# Nanobody design against a pentatricopeptide repeat-containing protein

The target was a pentatricopeptide repeat-containing protein from Pentapetalae, possibly a single domain of it.

Target sequence: MNEDGVCVPSNHTYNILLGMFMKLGRMEIVKEIWNDIKGPDLDSYTLLIHGLCEKQKWKEACQFFDEMIERGLLPQNVTFETLYKGLIQSDKLRTWRRLKKKLDEESITFGSEFQNYNLKPYRR

Starting nanobody, numbered sequentially along the chain: QVKLQESGGGLVQPGGSLRLSCASSVPKDSIRYMGWYRQAPGKQRELVAGIVIYSGTGYADSVKGRFTISRDDAKNTVFLQMNSLTTEDTAVYYCNARARYSGTLLEYWGQGTQVTVSS

The predicted pose of the binder on its target:
Amino acid sequence: MNEDGVCVPSNHTYNILLGMFMKLGRMEIVKEIWNDIKGPDLDSYTLLIHGLCEKQKWKEACQFFDEMIERGLLPQNVTFETLYKGLIQSDKLRTWRRLKKKLDEESITFGSEFQNYNLKPYRR
Amino acid sequence: QVKLQESGGGLVQPGGSLRLSCASSVPKDSIRYMGWYRQAPGKQRELVAGIVIYSGTGYADSVKGRFTISRDDAKNTVFLQMNSLTTEDTAVYYCNARARYSGTLLEYWGQGTQVTVSS
């Protein structure tokens, strides 16, 4: 930022706004903010995915989870656990199988708790 | 070359009120976001209230219900009404705007206005 107060925006400001409007449930505003971010980071994706999970929009949450991984950002264990628990509790077995296949293809594991999830196949 | 100018800061007793103003010379049709940030001594700058132009407003949890952000489009000015102030609200308050130029957003900061809440 120069003396005129002009600078290139950082993701920090966008991430704060994103989180604020996610809490308000203003998803149209969230989409406007997301479209203005050039190169969302780990915090950006984490905020969006967890907010989508709170709204039970599991397919969208998984799509951004996949996008995060494809962009080389490693999700935190808590994000995976939130998705996993939500998909199982909501009986979204097809969506869960697709996520599991993606993780296997990328050779991604999440802590010791991931081994427990691997030992618990889809629920009937 | 200052694009945002804050005013309205000062010394106030706990429980009091202040109204901050931010005059903008950024072309109003280019502005997408406006907001108020604050920075207390030794702390990181934090968002207090924000406007997504023509879409909505949002507030930090610490000020929700006490502060109101508003905008006068005709005068290209944004306001922060601050009620029920406490010593925890003591900080330098900064006006912020983001405006679109040629497909990219540029961020503008004011110089800040001091708000001091003390007995």

All structures and changes in binding described here are computed predictions, and none was measured.

## Trial 1: G103Y

G103Y, in the binder's CDR3, improved predicted binding over the starting design. The glycine had only grazed target K38, whereas the tyrosine hydrogen-bonded to that loop residue through its backbone. Binder R32 also gained a salt bridge with target E32. Since the new bond did not involve the ring, the benefit may have come from replacing a flexible glycine and steadying CDR3. G103Y was carried forward.

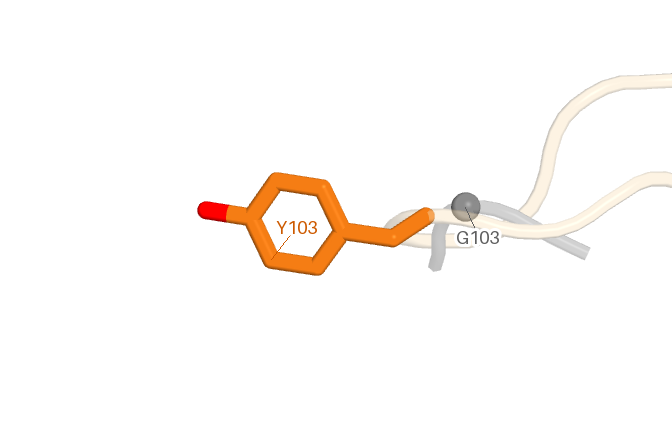
G103Y is shown with no target residue near enough to draw; in the close-ups, old side chains are gray, new ones orange and target residues blue. Only one of the repeated predictions is pictured each time, with dashes for its possible hydrogen bonds; the description keeps to bonds found in a majority of the models.

## Trial 2: V52R, S55G and Y101S

Together, V52R and S55G in CDR2 and Y101S in CDR3 were predicted to be strongly deleterious relative to the best design so far. The variant could not be placed reliably on the target. Binder V52 had packed against target F21 and I29, a hydrophobic patch that probably suits a long, charged arginine poorly. Binder S55 had rested on I29 and hydrogen-bonded to target E32 and, through its backbone, R26. Y101 had made no lasting contact. No single change could be blamed, and all were dropped.

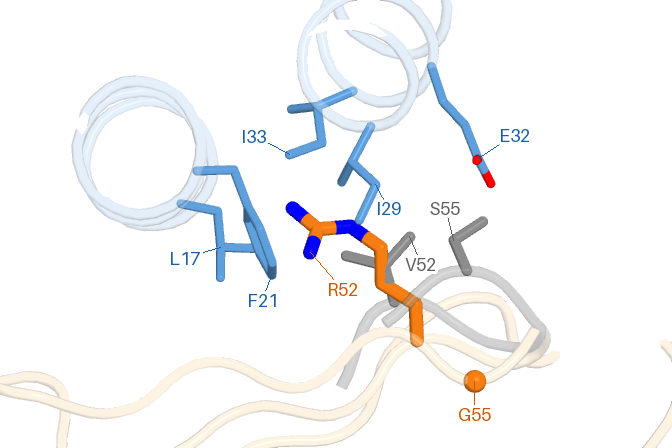
V52R and S55G are overlaid on the earlier pose, with target L17, F21, I29, E32 and I33.

## Trial 3: I53D, R98Y and E107S

With I53D in CDR2 and R98Y and E107S in CDR3, the modelled interaction got much weaker. No dependable binding pose emerged. Binder R98 had hydrogen-bonded to target T13 and the backbone of S10 while packing against Y14, and binder E107 had also bonded to T13. The changes therefore altered both partners of that threonine. I53 had only brushed target E32, where an aspartate might be repelled. These effects could not be separated, and the set was discarded.

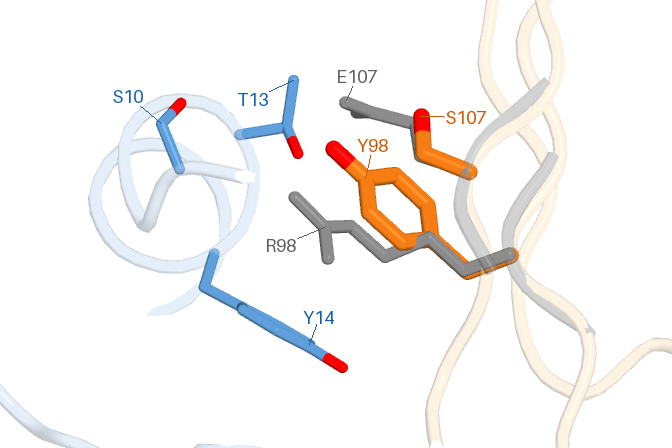
R98Y and E107S are overlaid on the earlier pose, with target S10, T13 and Y14.

## Trial 4: R98G

R98G alone greatly reduced predicted binding. Glycine removed both the group that had bonded to target S10 and T13 and the carbon chain that had lain against Y14, and the pose became uncertain. The position appeared to need a side chain, although this trial could not show which part mattered. The change was not kept.

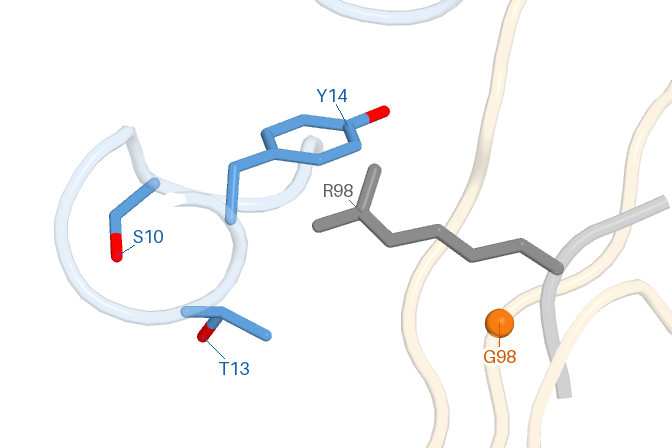
R98G is shown beside target S10, T13 and Y14.

## Trial 5: G58S

The CDR2 change G58S was computed to be highly unfavorable. Binder G58 had lightly touched target M20, F21 and L24, all hydrophobic helix residues, and with serine no trustworthy complex was found. There may have been no room for even a small polar side chain, or the binder may have needed a backbone shape that glycine adopts easily. Glycine stayed.

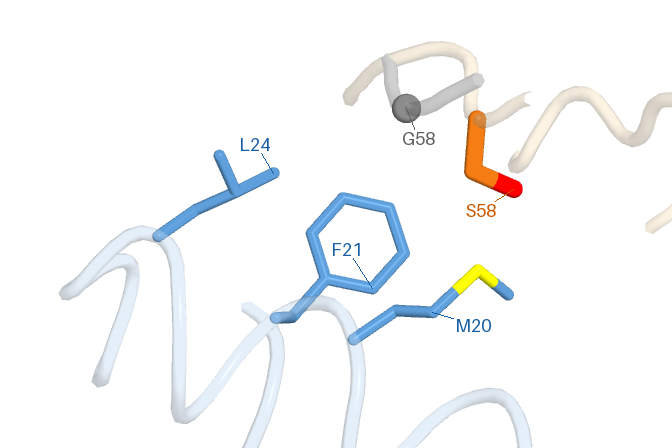
G58S is shown beside target M20, F21 and L24.

## Trial 6: Y33L

Predicted binding fell sharply with Y33L in CDR1. The binder's tyrosine had packed against target Y14, L17, I33 and D36 and hydrogen-bonded to D36, while the leucine variant had no well-defined pose. Leucine is hydrophobic but lacks the broad ring and the hydroxyl, a combination that probably suited this partly greasy, partly acidic surface. Y33 was retained.

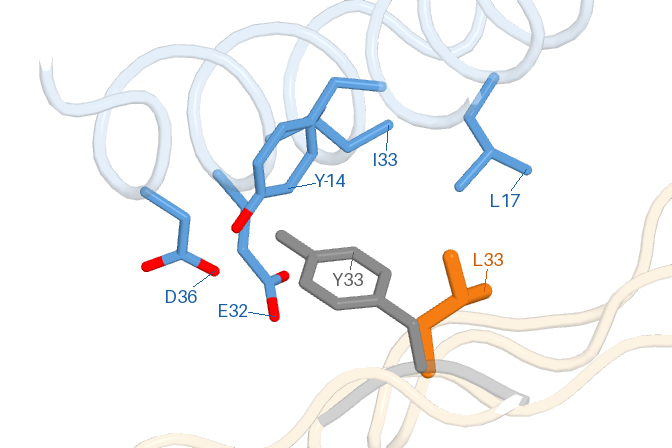
Y33L is overlaid on the earlier pose, with target Y14, L17, E32, I33 and D36.

## Trial 7: R98D

R98D made the modelled interaction far weaker than in the best design so far. Its placement on the target was unreliable. Aspartate is short and negatively charged, so it could probably neither reproduce the arginine's bonds to target S10 and T13 nor offer Y14 a comparable carbon surface. The change was rejected.

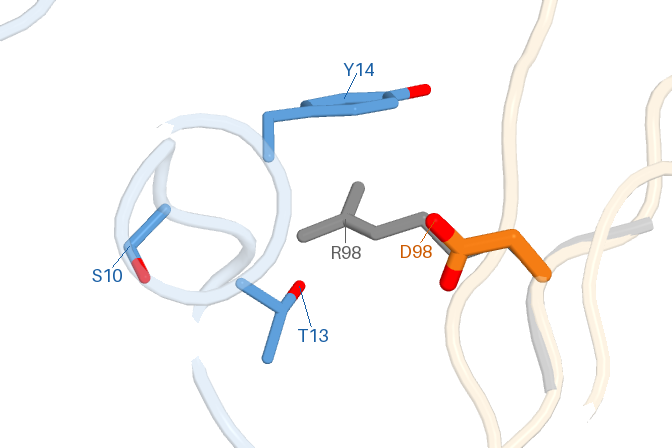
R98D is overlaid on the earlier pose, with target S10, T13 and Y14.

## Trial 8: V52N

V52N, this time the only change, was predicted to be severely deleterious. The binder's valine had sat against target F21 and I29, and with asparagine the complex could not be modelled with confidence. The two side chains differ only modestly in size, which suggested that burying a polar amide on this hydrophobic patch was the problem. Valine remained.

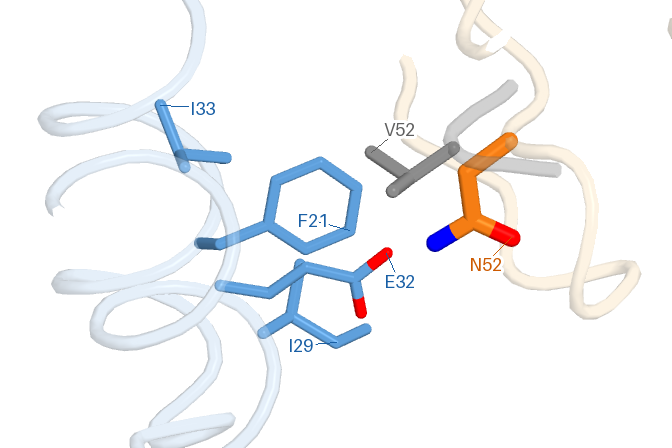
V52N is overlaid on the earlier pose, with target F21, I29, E32 and I33.

## Trial 9: G58N

For G58N, predicted binding was greatly reduced. As with serine, the light contact with target M20, F21 and L24 gave way to an uncertain pose. Asparagine can often adopt glycine-like backbone shapes, so the result hinted at crowding or unwelcome polarity instead. Nonpolar replacements were not tested, and G58 was kept.

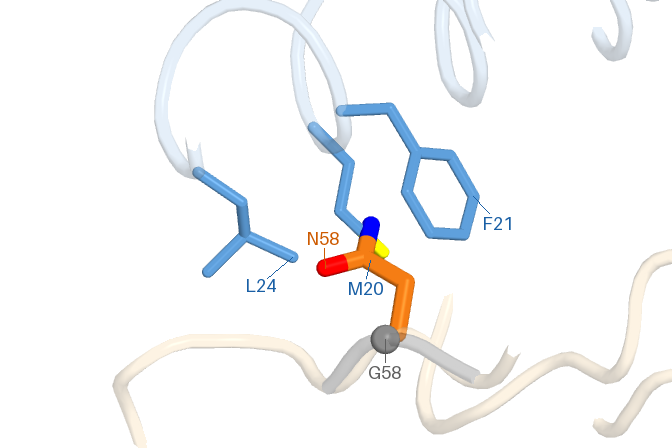
G58N is overlaid on the earlier pose, with target M20, F21 and L24.

## Trial 10: V52F

The modelled interaction got substantially weaker with V52F. Phenylalanine preserved the hydrophobic character that faced target F21 and I29, yet no reliable pose was obtained. Its ring was probably too large for the space. Taken with V52N, this suggested that binder position 52 needed to be both compact and nonpolar. The change was dropped.

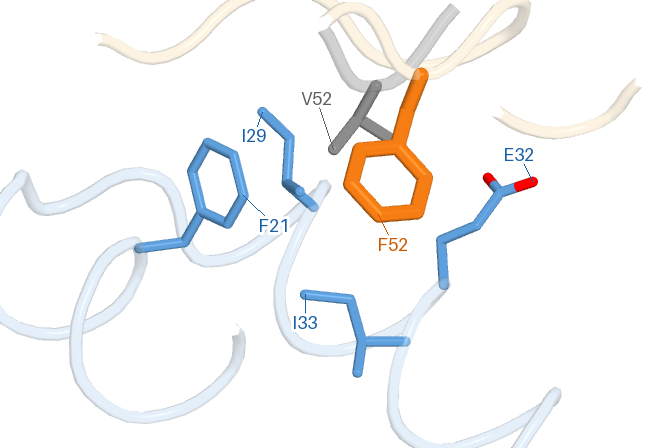
V52F is shown beside target F21, I29, E32 and I33.

## Trial 11: R98L

R98L was computed to be favorable. The arginine's hydrogen bonds to target S10 and T13 disappeared, and leucine instead packed against P9, T13 and Y14. Binder E107 gained contact with P9, while binder Y33 lost its packing on target Y14, and framework residues Y37 and W109 lost theirs on T13.

The arginine's charge and hydrogen bonds were thus dispensable. What it shares with leucine, and what glycine and aspartate lack, is a sizeable aliphatic portion, so covering this patch with carbon was probably the main requirement. R98L joined G103Y in the best design so far.

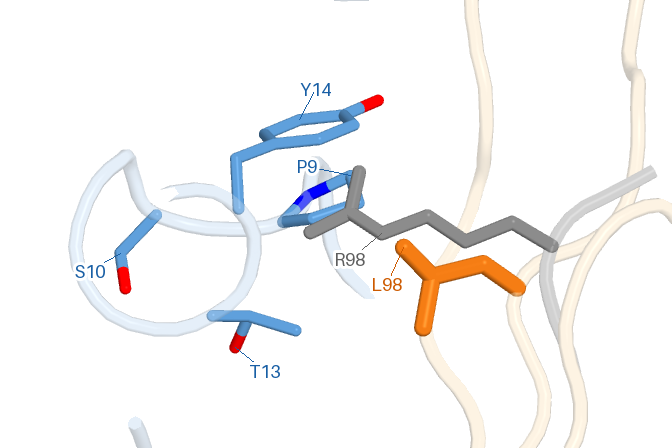
R98L is shown beside target P9, S10, T13 and Y14.

## Trial 12: Y59R

Y59R in CDR2 reduced predicted binding. Both tyrosine and arginine made only glancing contact with target M20 and L24, so the contacts did not explain the loss. A positive charge may have been less welcome beside these hydrophobic residues. Y59 stayed.

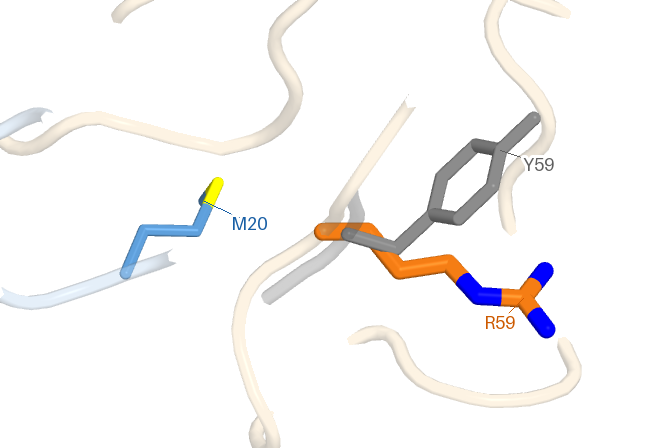
Y59R is shown beside target M20.

## Trial 13: V52T, L98F and Y103Q

The combination of V52T, L98F and Y103Q was predicted to be strongly deleterious. It left no credible pose. Threonine introduced a hydroxyl where binder V52 had met target F21 and I29, and phenylalanine added bulk where L98 had fitted against P9, T13 and Y14. Glutamine could in principle have kept the backbone bond from binder position 103 to target K38. The cause remained unresolved, and none of the changes was kept.

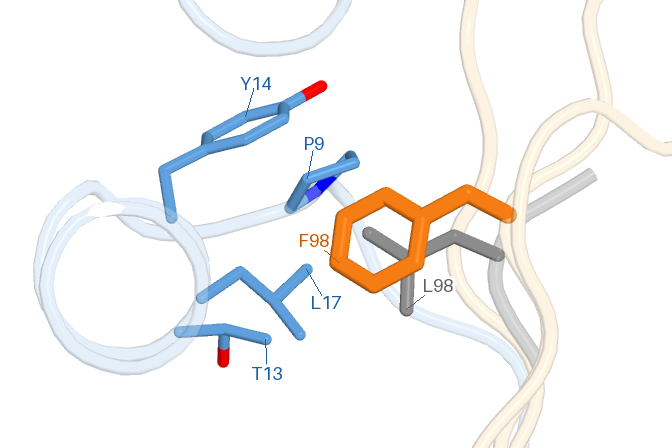
L98F is shown beside target P9, T13, Y14 and L17.

## Trial 14: Y33V, G50V and I53A

Y33V in CDR1, with G50V and I53A in CDR2, made the modelled interaction weaker. Binder Y33 had packed against target L17, I33 and D36 and bonded to D36, whereas valine only grazed L17. G50V turned a faint contact with target M20 and F21 into packing on F21. I53A gave up a marginal contact with target E32, and binder Y103 lost its bond to K38. In light of Y33L, losing the tyrosine was a plausible cause, but it was not isolated here. The set was discarded.

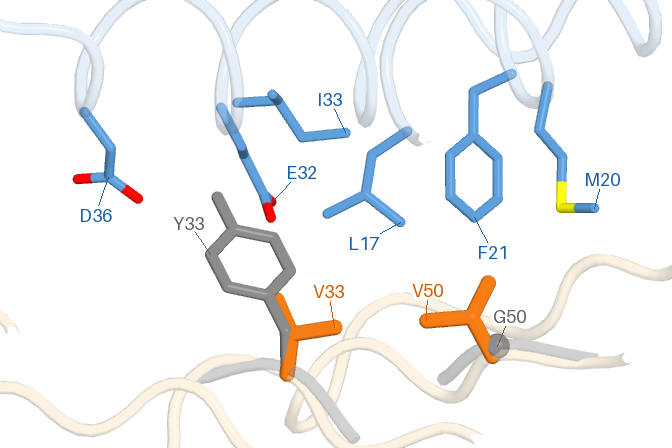
Y33V and G50V are shown beside target L17, M20, F21, E32, I33 and D36.

## Trial 15: S102R, L105P and L106Y

S102R, L105P and L106Y, all in CDR3, were together predicted to be beneficial. Binder position 102 made no persistent contact before or after. P105 kept the leucine's packing on target P9 but not on Y14 or D36, and Y106 lay against target V6 as the leucine had. Elsewhere, binder Y33 regained target Y14, framework L47 packed on L17, and R100 hydrogen-bonded to the backbone of D36. Because the gains lay outside the changed positions, a reshaped or stiffer loop may have seated the binder better, though no one change could be credited. All were carried forward.

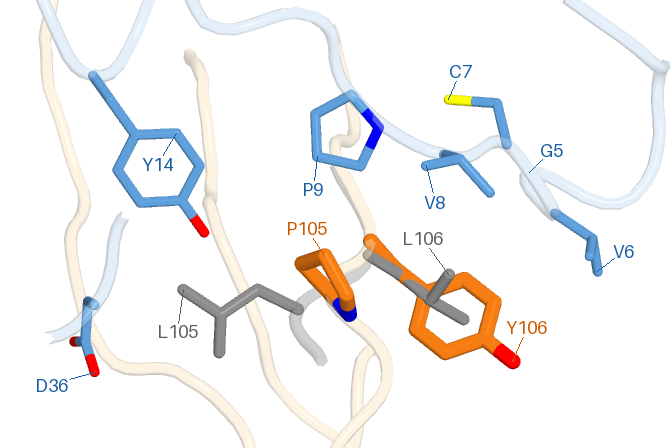
L105P and L106Y are shown beside target G5, V6, C7, V8, P9, Y14 and D36.

## The final design

The best design overall carried R98L, S102R, G103Y, L105P and L106Y, all in CDR3. Its predicted binding was greatly improved over the start, and its interface was modelled with moderate confidence.

Final sequence: QVKLQESGGGLVQPGGSLRLSCASSVPKDSIRYMGWYRQAPGKQRELVAGIVIYSGTGYADSVKGRFTISRDDAKNTVFLQMNSLTTEDTAVYYCNALARYRYTPYEYWGQGTQVTVSS

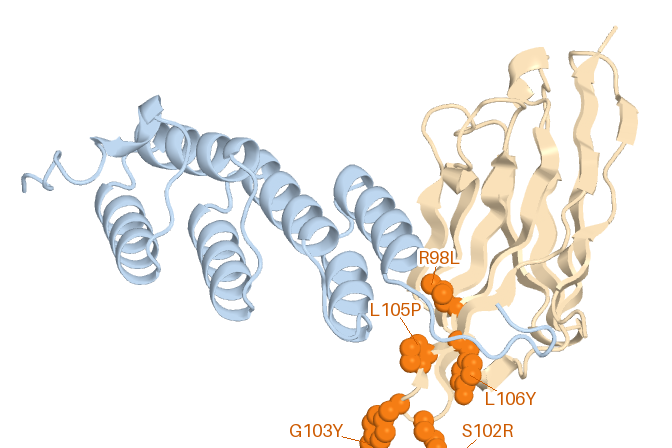
The final complex is shown with the target in pale blue, the binder in pale orange and side chains that differ from the start as orange spheres.

## What this target wants from a binder

The predictions favored close-fitting nonpolar side chains on the target's helices. Binder position 52 did best with a compact valine against target F21 and I29, and position 98 with leucine against T13 and Y14. Position 33 favored tyrosine, which spanned target Y14, L17 and I33 and bonded to D36. Glycine was preferred at 58 and tyrosine at 59, near target M20 and L24.

In the final model, framework Y37 and L47 covered target I16, with L47 also reaching L17 and M20. Polar contacts linked binder R32 and R100 to target D36, S55 to R26 and E32, D61 to K23, and E107 to T13, though none of these binder residues was tested alone. In CDR3, tyrosine was favored over glycine at 103, and R102, P105 and Y106 were favored as a group.

The predictions argued against a polar or bulky residue at 52, serine or asparagine at 58, a smaller aliphatic residue at 33, arginine at 59, and glycine or aspartate at 98. Aromatic residues at 98 appeared only in unfavorable combinations, so they remained doubtful without being ruled out.